# Substitutions in a Nanobody Against a Saccharopolyspora Zinc-Finger Domain

Target, a zinc-finger protein from Saccharopolyspora (possibly one domain of it): MFGISSVGPVVYWRPHGGRRHALWPPELPRAGQTRETVCGGTITLADPSEVDWLDPTCEFCMAKARELRDARERGPE

Starting nanobody, with residues numbered sequentially along the chain and not by an antibody scheme: EVQLVESGGGLVQAGGFLRLSCELRGSISGSYVSAWFRQAPGKEREFVAGMDDKTYYREFVKGRFTISRDNAKSTVYLQMSSLKPEDTAIYFCARFKPLEGGVADYPEEYWGRGTQVTVSS

Predicted complex (target, then binder):
């Protein structure tokens, strides 16, 4: 298993409604999509402004993203 | 070890001014955005102002608040003027890496403990 130069992200993030949310499943987001967040919401994606990217991170999304990262690092086996 | 220490909060009358300071003790490798957030009673924490090579302001403070830094002192400032009772909140400073393209396993963020600003009418 060598020659793999990168591993894709555990989640993608998008600002919405004053918070940055993690999206699920981890598919590349595009403006105009309606996506589910790991905190249980549904959001319609836009092109975020530079200031939108500075919004606080949703705490539930942060906790879930950390959980998913930790699970990936342990692996199924 | 990274520690962010806010100071400069207090009680001020409406129309007044304050300058908040945030000193970084320790070091953070790489590029970071320096930022101020606030949390009013019963409300969620919200972005106020930030800077890297550019400055960023949420619309509700534009023209009243100014973010600046003194790199020799590892300190970021928030100059607040024309203060309103609605500005009453705990103000937190932060350093965080941007989520460029929205592709991170999780954001890397450092937070201060906050400093209270109270604006009386």
């Amino acid at each position: 298993m060598f020659g793999i130069s990168s591993v894709g992200p555990v989640v993608y993030w998008r600002p919405h409604g004053g918070r940055r949310h993690a999206l699920w499943p981890p598919e590349l987001p595009r403006a105009g999509q309606t996506r589910e967040t790991v905190c249980g919401g549904t959001i319609t994606l836009a092109d975020p402004s530079e200031v939108d990217w500075l919004d606080p991170t949703c705490e539930f999304c942060m906790a879930k993203a950390r959980e998913l990262r930790d699970a990936r690092e342990r692996g199924p086996e | 070890e990274v520690q962010l220490v806010e100071s400069g909060g207090g009680l001020v009358q409406a129309g007044g001014f304050l300058r908040l300071s945030c000193e970084l003790r320790g070091s953070i490798s790489g590029s970071y955005v320096s930022a101020w957030f606030r949390q009013a009673p019963g409300k969620e924490r919200e972005f106020v102002a930030g800077m890297d090579d550019k400055t960023y302001y949420r619309e509700f403070v534009k023209g009243r608040f100014t973010i600046s830094r003194d790199n020799a002192k590892s300190t970021v400032y928030l100059q607040m003027s024309s203060l309103k009772p609605e500005d009453t909140a705990i103000y937190f400073c932060a350093r965080f890496k941007p989520l460029e393209g929205g592709v991170a396993d999780y954001p890397e963020e450092y937070w201060g403990r906050g400093t209270q600003v109270t604006v009386s009418s």

All structures and all effects on binding described here come from a structure prediction model, not from laboratory measurements.

## Arg58Ser/Gly101Met/Gly102Arg

This variant carried Arg58Ser in CDR2 and Gly101Met/Gly102Arg in CDR3. It was predicted to impair binding severely compared with the incumbent, the best design so far, which here was the starting nanobody. In the incumbent, Arg58 formed salt bridges with the target's Asp52 and Asp55, while the backbones of Gly101 and Gly102 hydrogen-bonded to the target's Arg14 and Trp13. The model could not place the three new side chains reliably. Serine has no charge to offer the two aspartates, which may have mattered, but the three effects cannot be separated. The incumbent stayed.

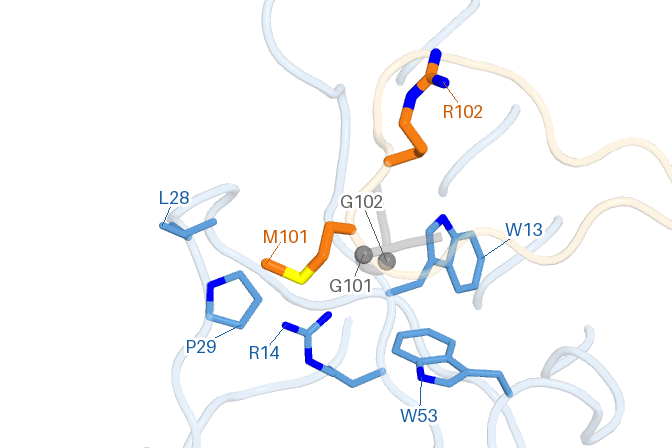
Close-up of Gly101Met and Gly102Arg laid onto the earlier design's pose, with old side chains gray, new ones orange and target residues, including Trp13, Arg14 and Trp53, blue. The close-ups each come from a single predicted structure, whose polar contacts are dashed; some don't hold up in repeat predictions, and the text doesn't count them.

## Arg58Pro/Asp105Ile/Tyr106Met

Here Arg58Pro in CDR2 was joined by Asp105Ile/Tyr106Met in CDR3, and the variant ranked far worse than the incumbent in silico. Besides the Arg58 salt bridges, the substitutions affected Asp105, whose side chain hydrogen-bonded to the backbone of the target's Val10, and Tyr106, which packed against Met62 and Arg69 on a target helix. No trustworthy contacts were modelled for the replacements. Proline, like serine, is uncharged and cannot pair with Asp52 and Asp55. That is a plausible part of the loss, though not one this variant isolates, and none of its substitutions was kept.

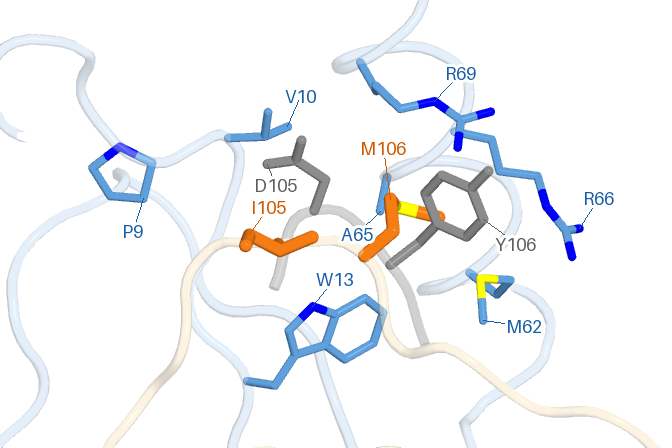
Close-up of Asp105Ile and Tyr106Met near the target's Val10, Met62 and Arg69.

## Asp105Gln

Asp105Gln was a single substitution in CDR3, and the model judged it less likely to bind than the incumbent. Asp105 had both packed against the target's Val10 and hydrogen-bonded to that residue's backbone through its side chain. Gln105 kept the packing but not the hydrogen bond. Elsewhere, the binder's Glu109 gained a contact with the target's Met62, which evidently did not compensate. Glutamine is longer than aspartate and carries no charge, so the lost hydrogen bond may reflect a poorer fit. Asp105 was retained.

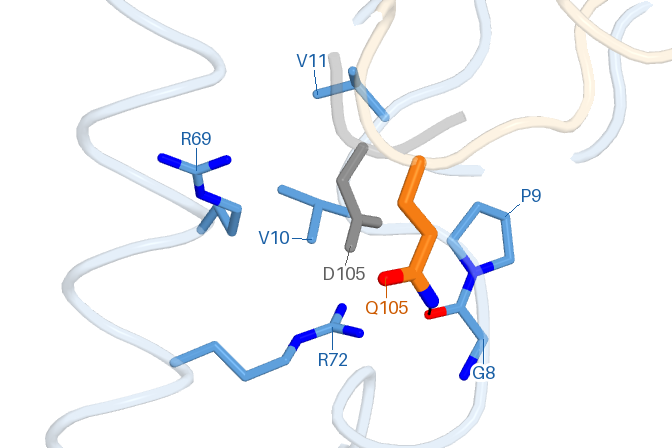
Close-up of Asp105Gln beside the target's Pro9, Val10 and Val11.

## Tyr56Phe/Gly102Ser/Glu109Ile

Tyr56Phe in CDR2 came together with Gly102Ser/Glu109Ile in CDR3, a combination predicted to weaken binding greatly. Tyr56 had packed against the target helix at Glu50, Val51 and Leu54. Gly102 had paired backbone to backbone with the target's Trp13, and Glu109 had formed a salt bridge with Arg20 and a hydrogen bond to Thr57. The new residues had no dependable placement. Isoleucine cannot form a salt bridge with Arg20, so the loss of charge at position 109 is one candidate cause, but the contributions remain entangled. The incumbent was unchanged.

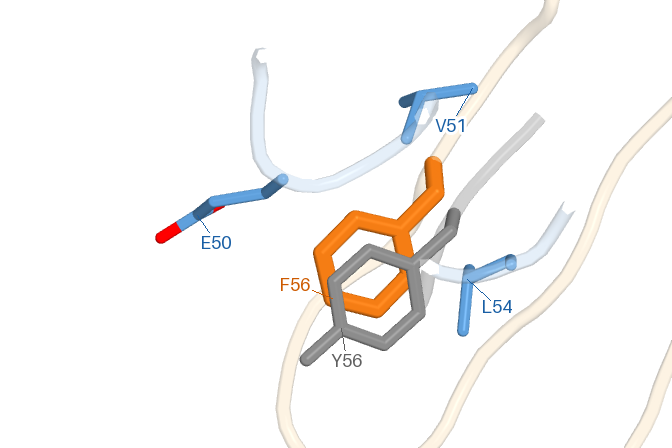
Close-up of Tyr56Phe facing the target's Glu50, Val51 and Leu54.

## Leu99Tyr/Asp105Leu/Glu109Asn

Three CDR3 residues changed at once in Leu99Tyr/Asp105Leu/Glu109Asn, and the modelled interaction became much weaker. Leu99 had packed among the target's Trp13, Arg20 and Trp53. Asp105 had held the Val10 backbone, and Glu109 had engaged Arg20 and Thr57. What the replacements touched could not be read with confidence. Two acidic side chains were exchanged for uncharged ones, which may have cost polar contacts with the target, but nothing here shows which substitution did the most harm. The design to beat remained the starting nanobody.

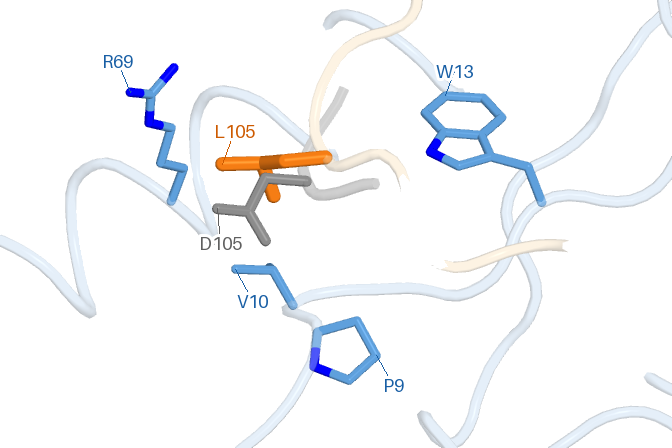
Close-up of Asp105Leu near the target's Pro9, Val10 and Trp13.

## Leu99Ala

Leu99Ala, alone in CDR3, underperformed the incumbent in silico. The original leucine packed against Trp13 and Arg20 on the target's strands and Trp53 on its helix. Alanine's own contacts were not modelled reliably. Because alanine is also nonpolar but much smaller, the likeliest explanation is that it filled less of the space between the two tryptophans and the arginine. Leu99 stayed in place.

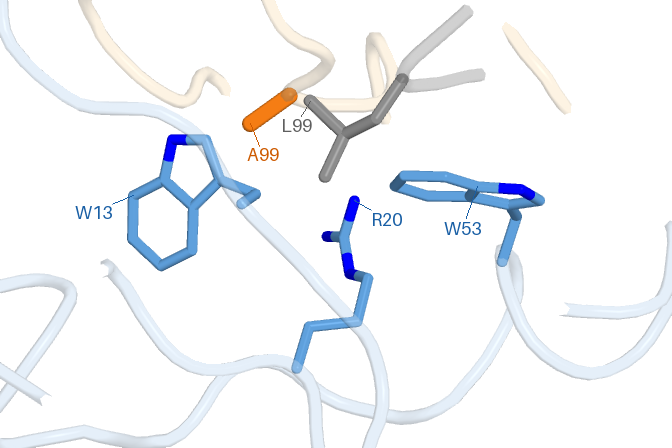
Close-up of Leu99Ala among the target's Trp13, Arg20 and Trp53.

## Lys54Ser/Leu99Asp/Val103Leu

This variant paired Lys54Ser in CDR2 with Leu99Asp/Val103Leu in CDR3. By the model, it was far less likely to bind than the incumbent. Lys54 had made a salt bridge with the target's Glu50, Leu99 had packed against Trp13, Arg20 and Trp53, and Val103 had packed against Tyr12. The positions of all three new side chains were uncertain. Serine lacks the positive charge that had matched Glu50, and aspartate put a charge where a nonpolar side chain had been. Either could have contributed, and the variant does not distinguish them. It was set aside.

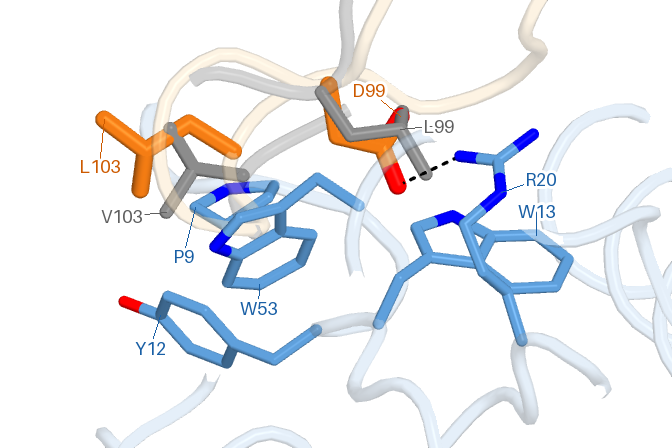
Close-up of Leu99Asp and Val103Leu near the target's Tyr12, Trp13 and Trp53.

## Pro107Tyr

Pro107Tyr, a single CDR3 substitution, ranked worse than the incumbent by prediction. Pro107 had packed against three target residues: Trp13, Thr57 and Met62. The model gave no clear account of where the tyrosine settled, so its contacts cannot be compared directly. Tyrosine is considerably bulkier than proline, and the simplest inference is that this spot had little room for the larger ring. Pro107 was kept.

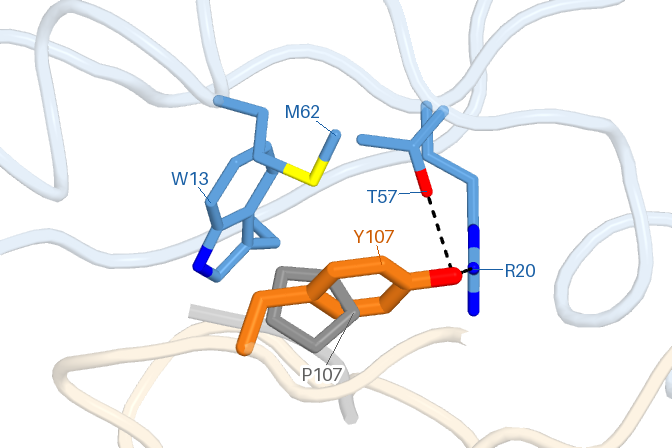
Close-up of Pro107Tyr beside the target's Trp13, Thr57 and Met62.

## Leu99Asp

Leu99Asp was made alone in CDR3, and it was predicted to impair binding. This time the new contacts were visible. Asp99 formed a salt bridge with the target's Arg20, but the packing of Leu99 against Trp13, Arg20 and Trp53 was gone, and the binder's Glu109 lost its own salt bridge with Arg20. Val103 gained a contact with the target's Pro9. In effect, one salt bridge replaced another while nonpolar packing disappeared, which probably explains the weaker prediction. The incumbent kept its leucine.

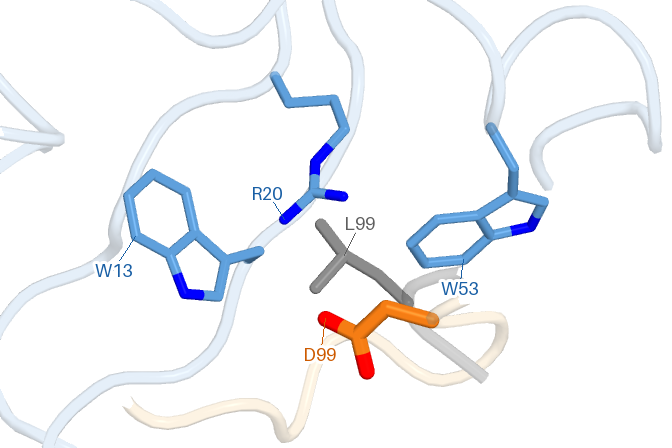
Close-up of Leu99Asp near the target's Trp13, Arg20 and Trp53.

## Arg58Val

With Arg58Val in CDR2 as its only change, this variant was predicted to bind far less well than the incumbent. Arg58 had bridged the target's Asp52, on a helix, and Asp55, in the loop that follows. The model offered no reliable contacts for Val58. Valine cannot form salt bridges, and losing the positive charge opposite two aspartates is the likely cause. Since nothing else changed, the large predicted loss can be assigned to this position. Arg58 remained.

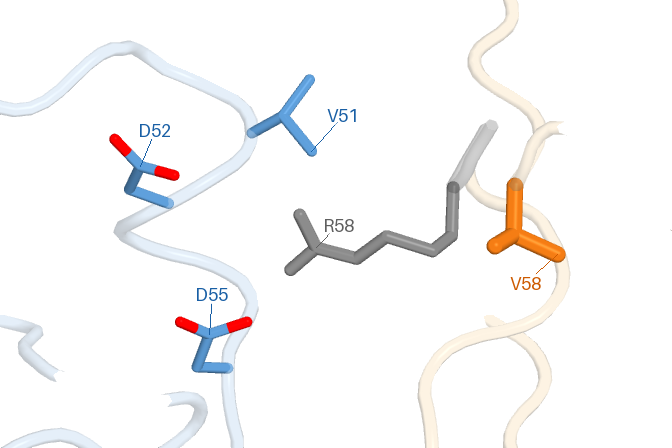
Close-up of Arg58Val facing the target's Val51, Asp52 and Asp55.

## Glu109Asp

Glu109Asp kept the negative charge in CDR3 but shortened the side chain, and the modelled interaction weakened. Glu109 had formed a salt bridge with the target's Arg20 and a hydrogen bond to Thr57. No secure placement emerged for Asp109, so it is unknown whether either contact survived. As the two residues carry the same charge, reach is the natural suspect: the shorter aspartate may not have served both partners. The substitution was not carried forward.

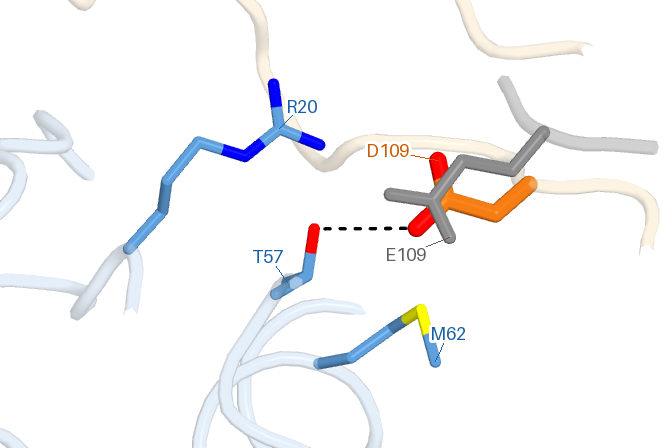
Close-up of Glu109Asp near the target's Arg20, Thr57 and Met62.

## Tyr106Asn

Tyr106Asn, a lone CDR3 substitution, came out behind the incumbent in the predictions. Tyr106 had packed against the target's Met62 and Arg69, whereas Asn106 touched only Arg69. The binder's Val103 picked up a contact with Pro9, but the overall ranking still fell. Asparagine is smaller and more polar than tyrosine, so it probably suited the nonpolar Met62 less well. Tyr106 stayed for the time being.

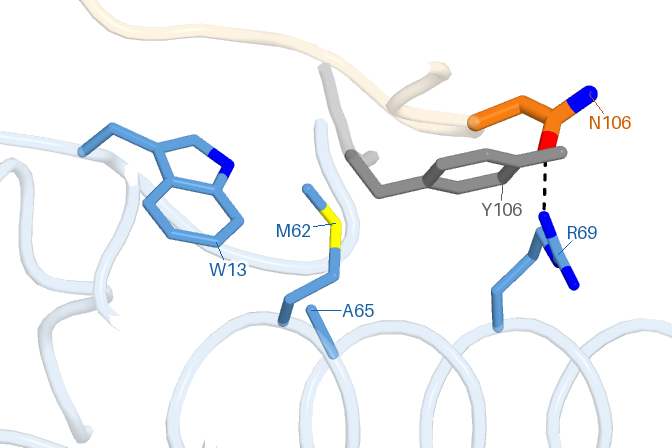
Close-up of Tyr106Asn near the target's Met62, Ala65 and Arg69.

## Leu99Tyr

Leu99Tyr was tested by itself in CDR3, and the model rated it less likely to bind than the incumbent. Leu99 had packed against the target's Trp13, Arg20 and Trp53, and the replacement could not be positioned confidently. Tyrosine is larger than leucine and has a polar hydroxyl group, so it may have fitted this nonpolar contact poorly. The loss was smaller than when the same substitution came with Asp105Leu/Glu109Asn, which suggests that those partners added to the predicted damage. Leucine was retained.

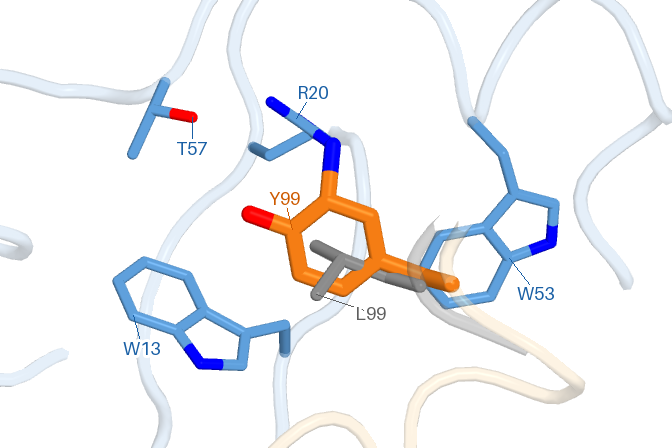
Close-up of Leu99Tyr among the target's Trp13, Arg20 and Trp53.

## Tyr56Lys

Tyr56Lys in CDR2 was predicted to weaken binding. Tyr56 had packed against Glu50, Val51 and Leu54 of the target helix. Lys56 kept its contacts with Glu50 and Leu54 but lost Val51, and no salt bridge with Glu50 was modelled. Other binder residues gained contacts: Phe37 with the target's Leu54 and Asp55, and Val103 with Pro9. These did not rescue the ranking. A flexible, charged lysine was probably a poorer partner for the nonpolar part of this surface than an aromatic ring. The incumbent held.

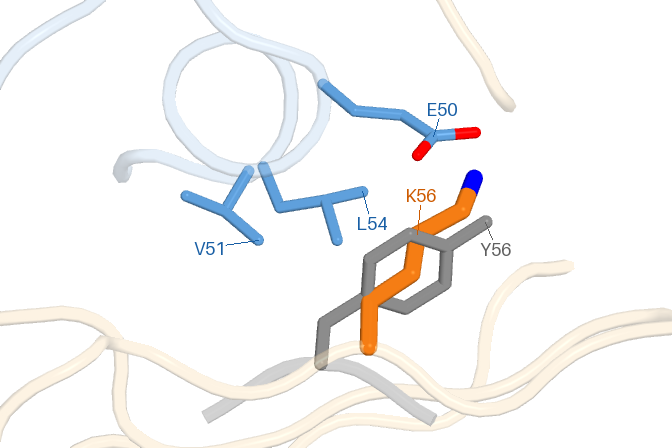
Close-up of Tyr56Lys against the target's Glu50, Val51 and Leu54.

## Tyr106Val

Tyr106Val, made alone in CDR3, was predicted to improve binding, and it became the new incumbent. Tyr106 had packed against the target's Met62 and Arg69. Val106 gave up Met62 but packed against Ala65, Arg66 and Arg69, further along the same helix. Valine is compact and nonpolar, which may have suited a close approach to the small Ala65 and the carbon-rich stretches of the arginine side chains. The earlier asparagine, also small but polar, had ranked worse, so small size alone does not seem to be enough.

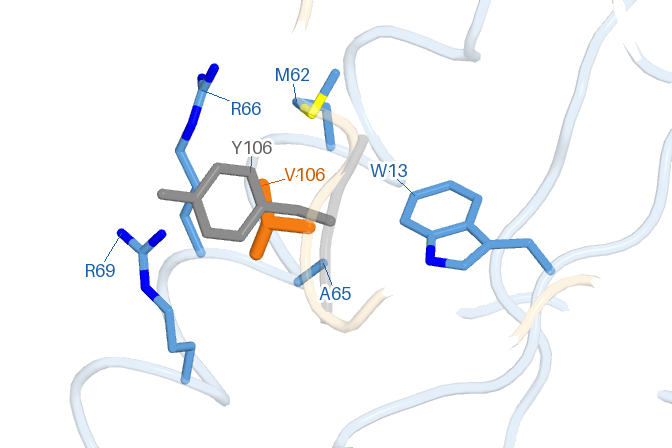
Close-up of Tyr106Val near the target's Ala65, Arg66 and Arg69.

## Arg58Asn/Asp105Met/Val106Met

Built on the design with Val106, this variant combined Arg58Asn in CDR2 with Asp105Met/Val106Met in CDR3, and it ranked far worse in silico. In the new incumbent, Arg58 packed against the target's Val51 as well as bridging Asp52 and Asp55. Asp105 still held the Val10 backbone, and Val106 packed against the helix. None of the replacements had a reliable pose. Asparagine is uncharged, and Arg58Val had already shown a large predicted loss when that charge was removed, so position 58 probably contributed. The share of the two methionines is unknown. Val106 and its companions stayed.

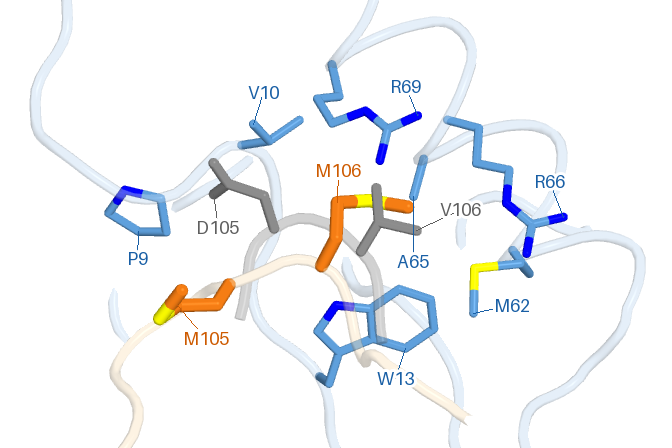
Close-up of Asp105Met and Val106Met near the target's Val10, Ala65 and Arg69.

## Gly102Leu/Val103Lys/Asp105Gly

Gly102Leu/Val103Lys/Asp105Gly changed three CDR3 residues in the Val106 design. The variant outperformed the incumbent in silico and replaced it. Leu102 packed against the target's Arg20, and its backbone hydrogen-bonded to the same residue. Lys103 took over the backbone pairing with Trp13 that Gly102 had made, and packed against Trp53. Asp105's side-chain hydrogen bond to Val10 was lost, but the backbone of Gly105 bonded with Val11 and Trp13. Leu99 moved from Trp13, Arg20 and Trp53 to Leu54, while Ala104 gained Pro9 and Tyr12. The added backbone hydrogen bonds may have outweighed what was lost, but the three substitutions cannot be credited separately.

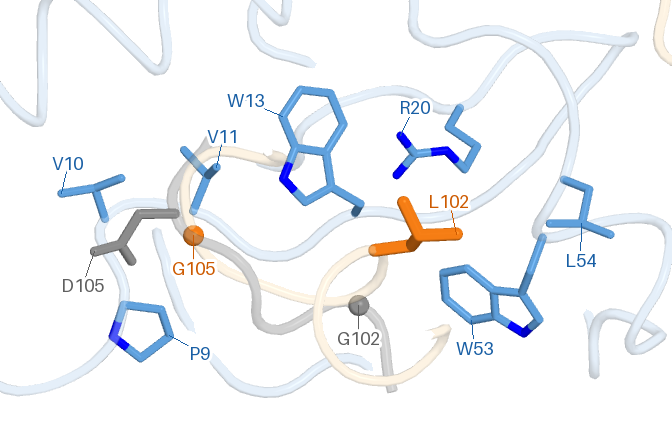
Close-up of Gly102Leu and Asp105Gly near the target's Val11, Trp13 and Arg20.

## The resulting design

The best design carried Gly102Leu/Val103Lys/Asp105Gly/Tyr106Val relative to the starting nanobody. It was predicted to bind far better than that start, although the model was only moderately confident in the interface.

Final nanobody: EVQLVESGGGLVQAGGFLRLSCELRGSISGSYVSAWFRQAPGKEREFVAGMDDKTYYREFVKGRFTISRDNAKSTVYLQMSSLKPEDTAIYFCARFKPLEGLKAGVPEEYWGRGTQVTVSS

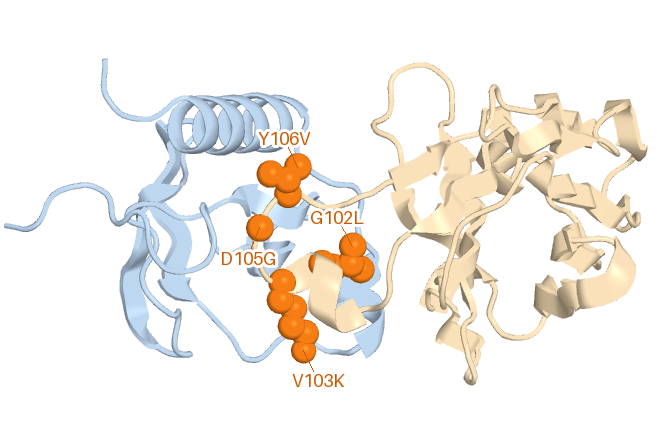
The whole final complex, with the target pale blue, the binder pale orange and the side chains that differ from the start shown as orange spheres.

## What this target wants from a binder

The predictions favor a positive charge at binder position 58, facing the target's Asp52 and Asp55. Valine alone caused a large predicted loss there, and every variant lacking Arg58 ranked far worse. Lys54 plausibly plays a similar role opposite Glu50, but it was changed only in company. At position 56, an aromatic side chain is favored over lysine against the helix at Glu50, Val51 and Leu54. Phenylalanine was never tested alone, so the value of tyrosine's hydroxyl is unresolved.

In CDR3, leucine at position 99 was favored over alanine, tyrosine and aspartate, all tested in the original loop. Its partners later shifted, so that preference may not transfer unchanged to the final design. Glutamate at 109 was favored over the shorter aspartate opposite Arg20 and Thr57, and proline at 107 over bulky tyrosine. Position 106 favored compact, nonpolar valine over tyrosine and polar asparagine; methionine appeared only in poor combinations.

The stretch from 102 to 105 depends on context. Asp105 outranked glutamine in the original loop, yet glycine there was part of the best combination, alongside Leu102 and Lys103. The predictions therefore favor treating this segment as a unit whose backbone can hydrogen-bond with the target's Val11, Trp13 and Arg20. They also advise against removing the charge at 58, or trading Leu99's packing for a salt bridge that Glu109 already provides.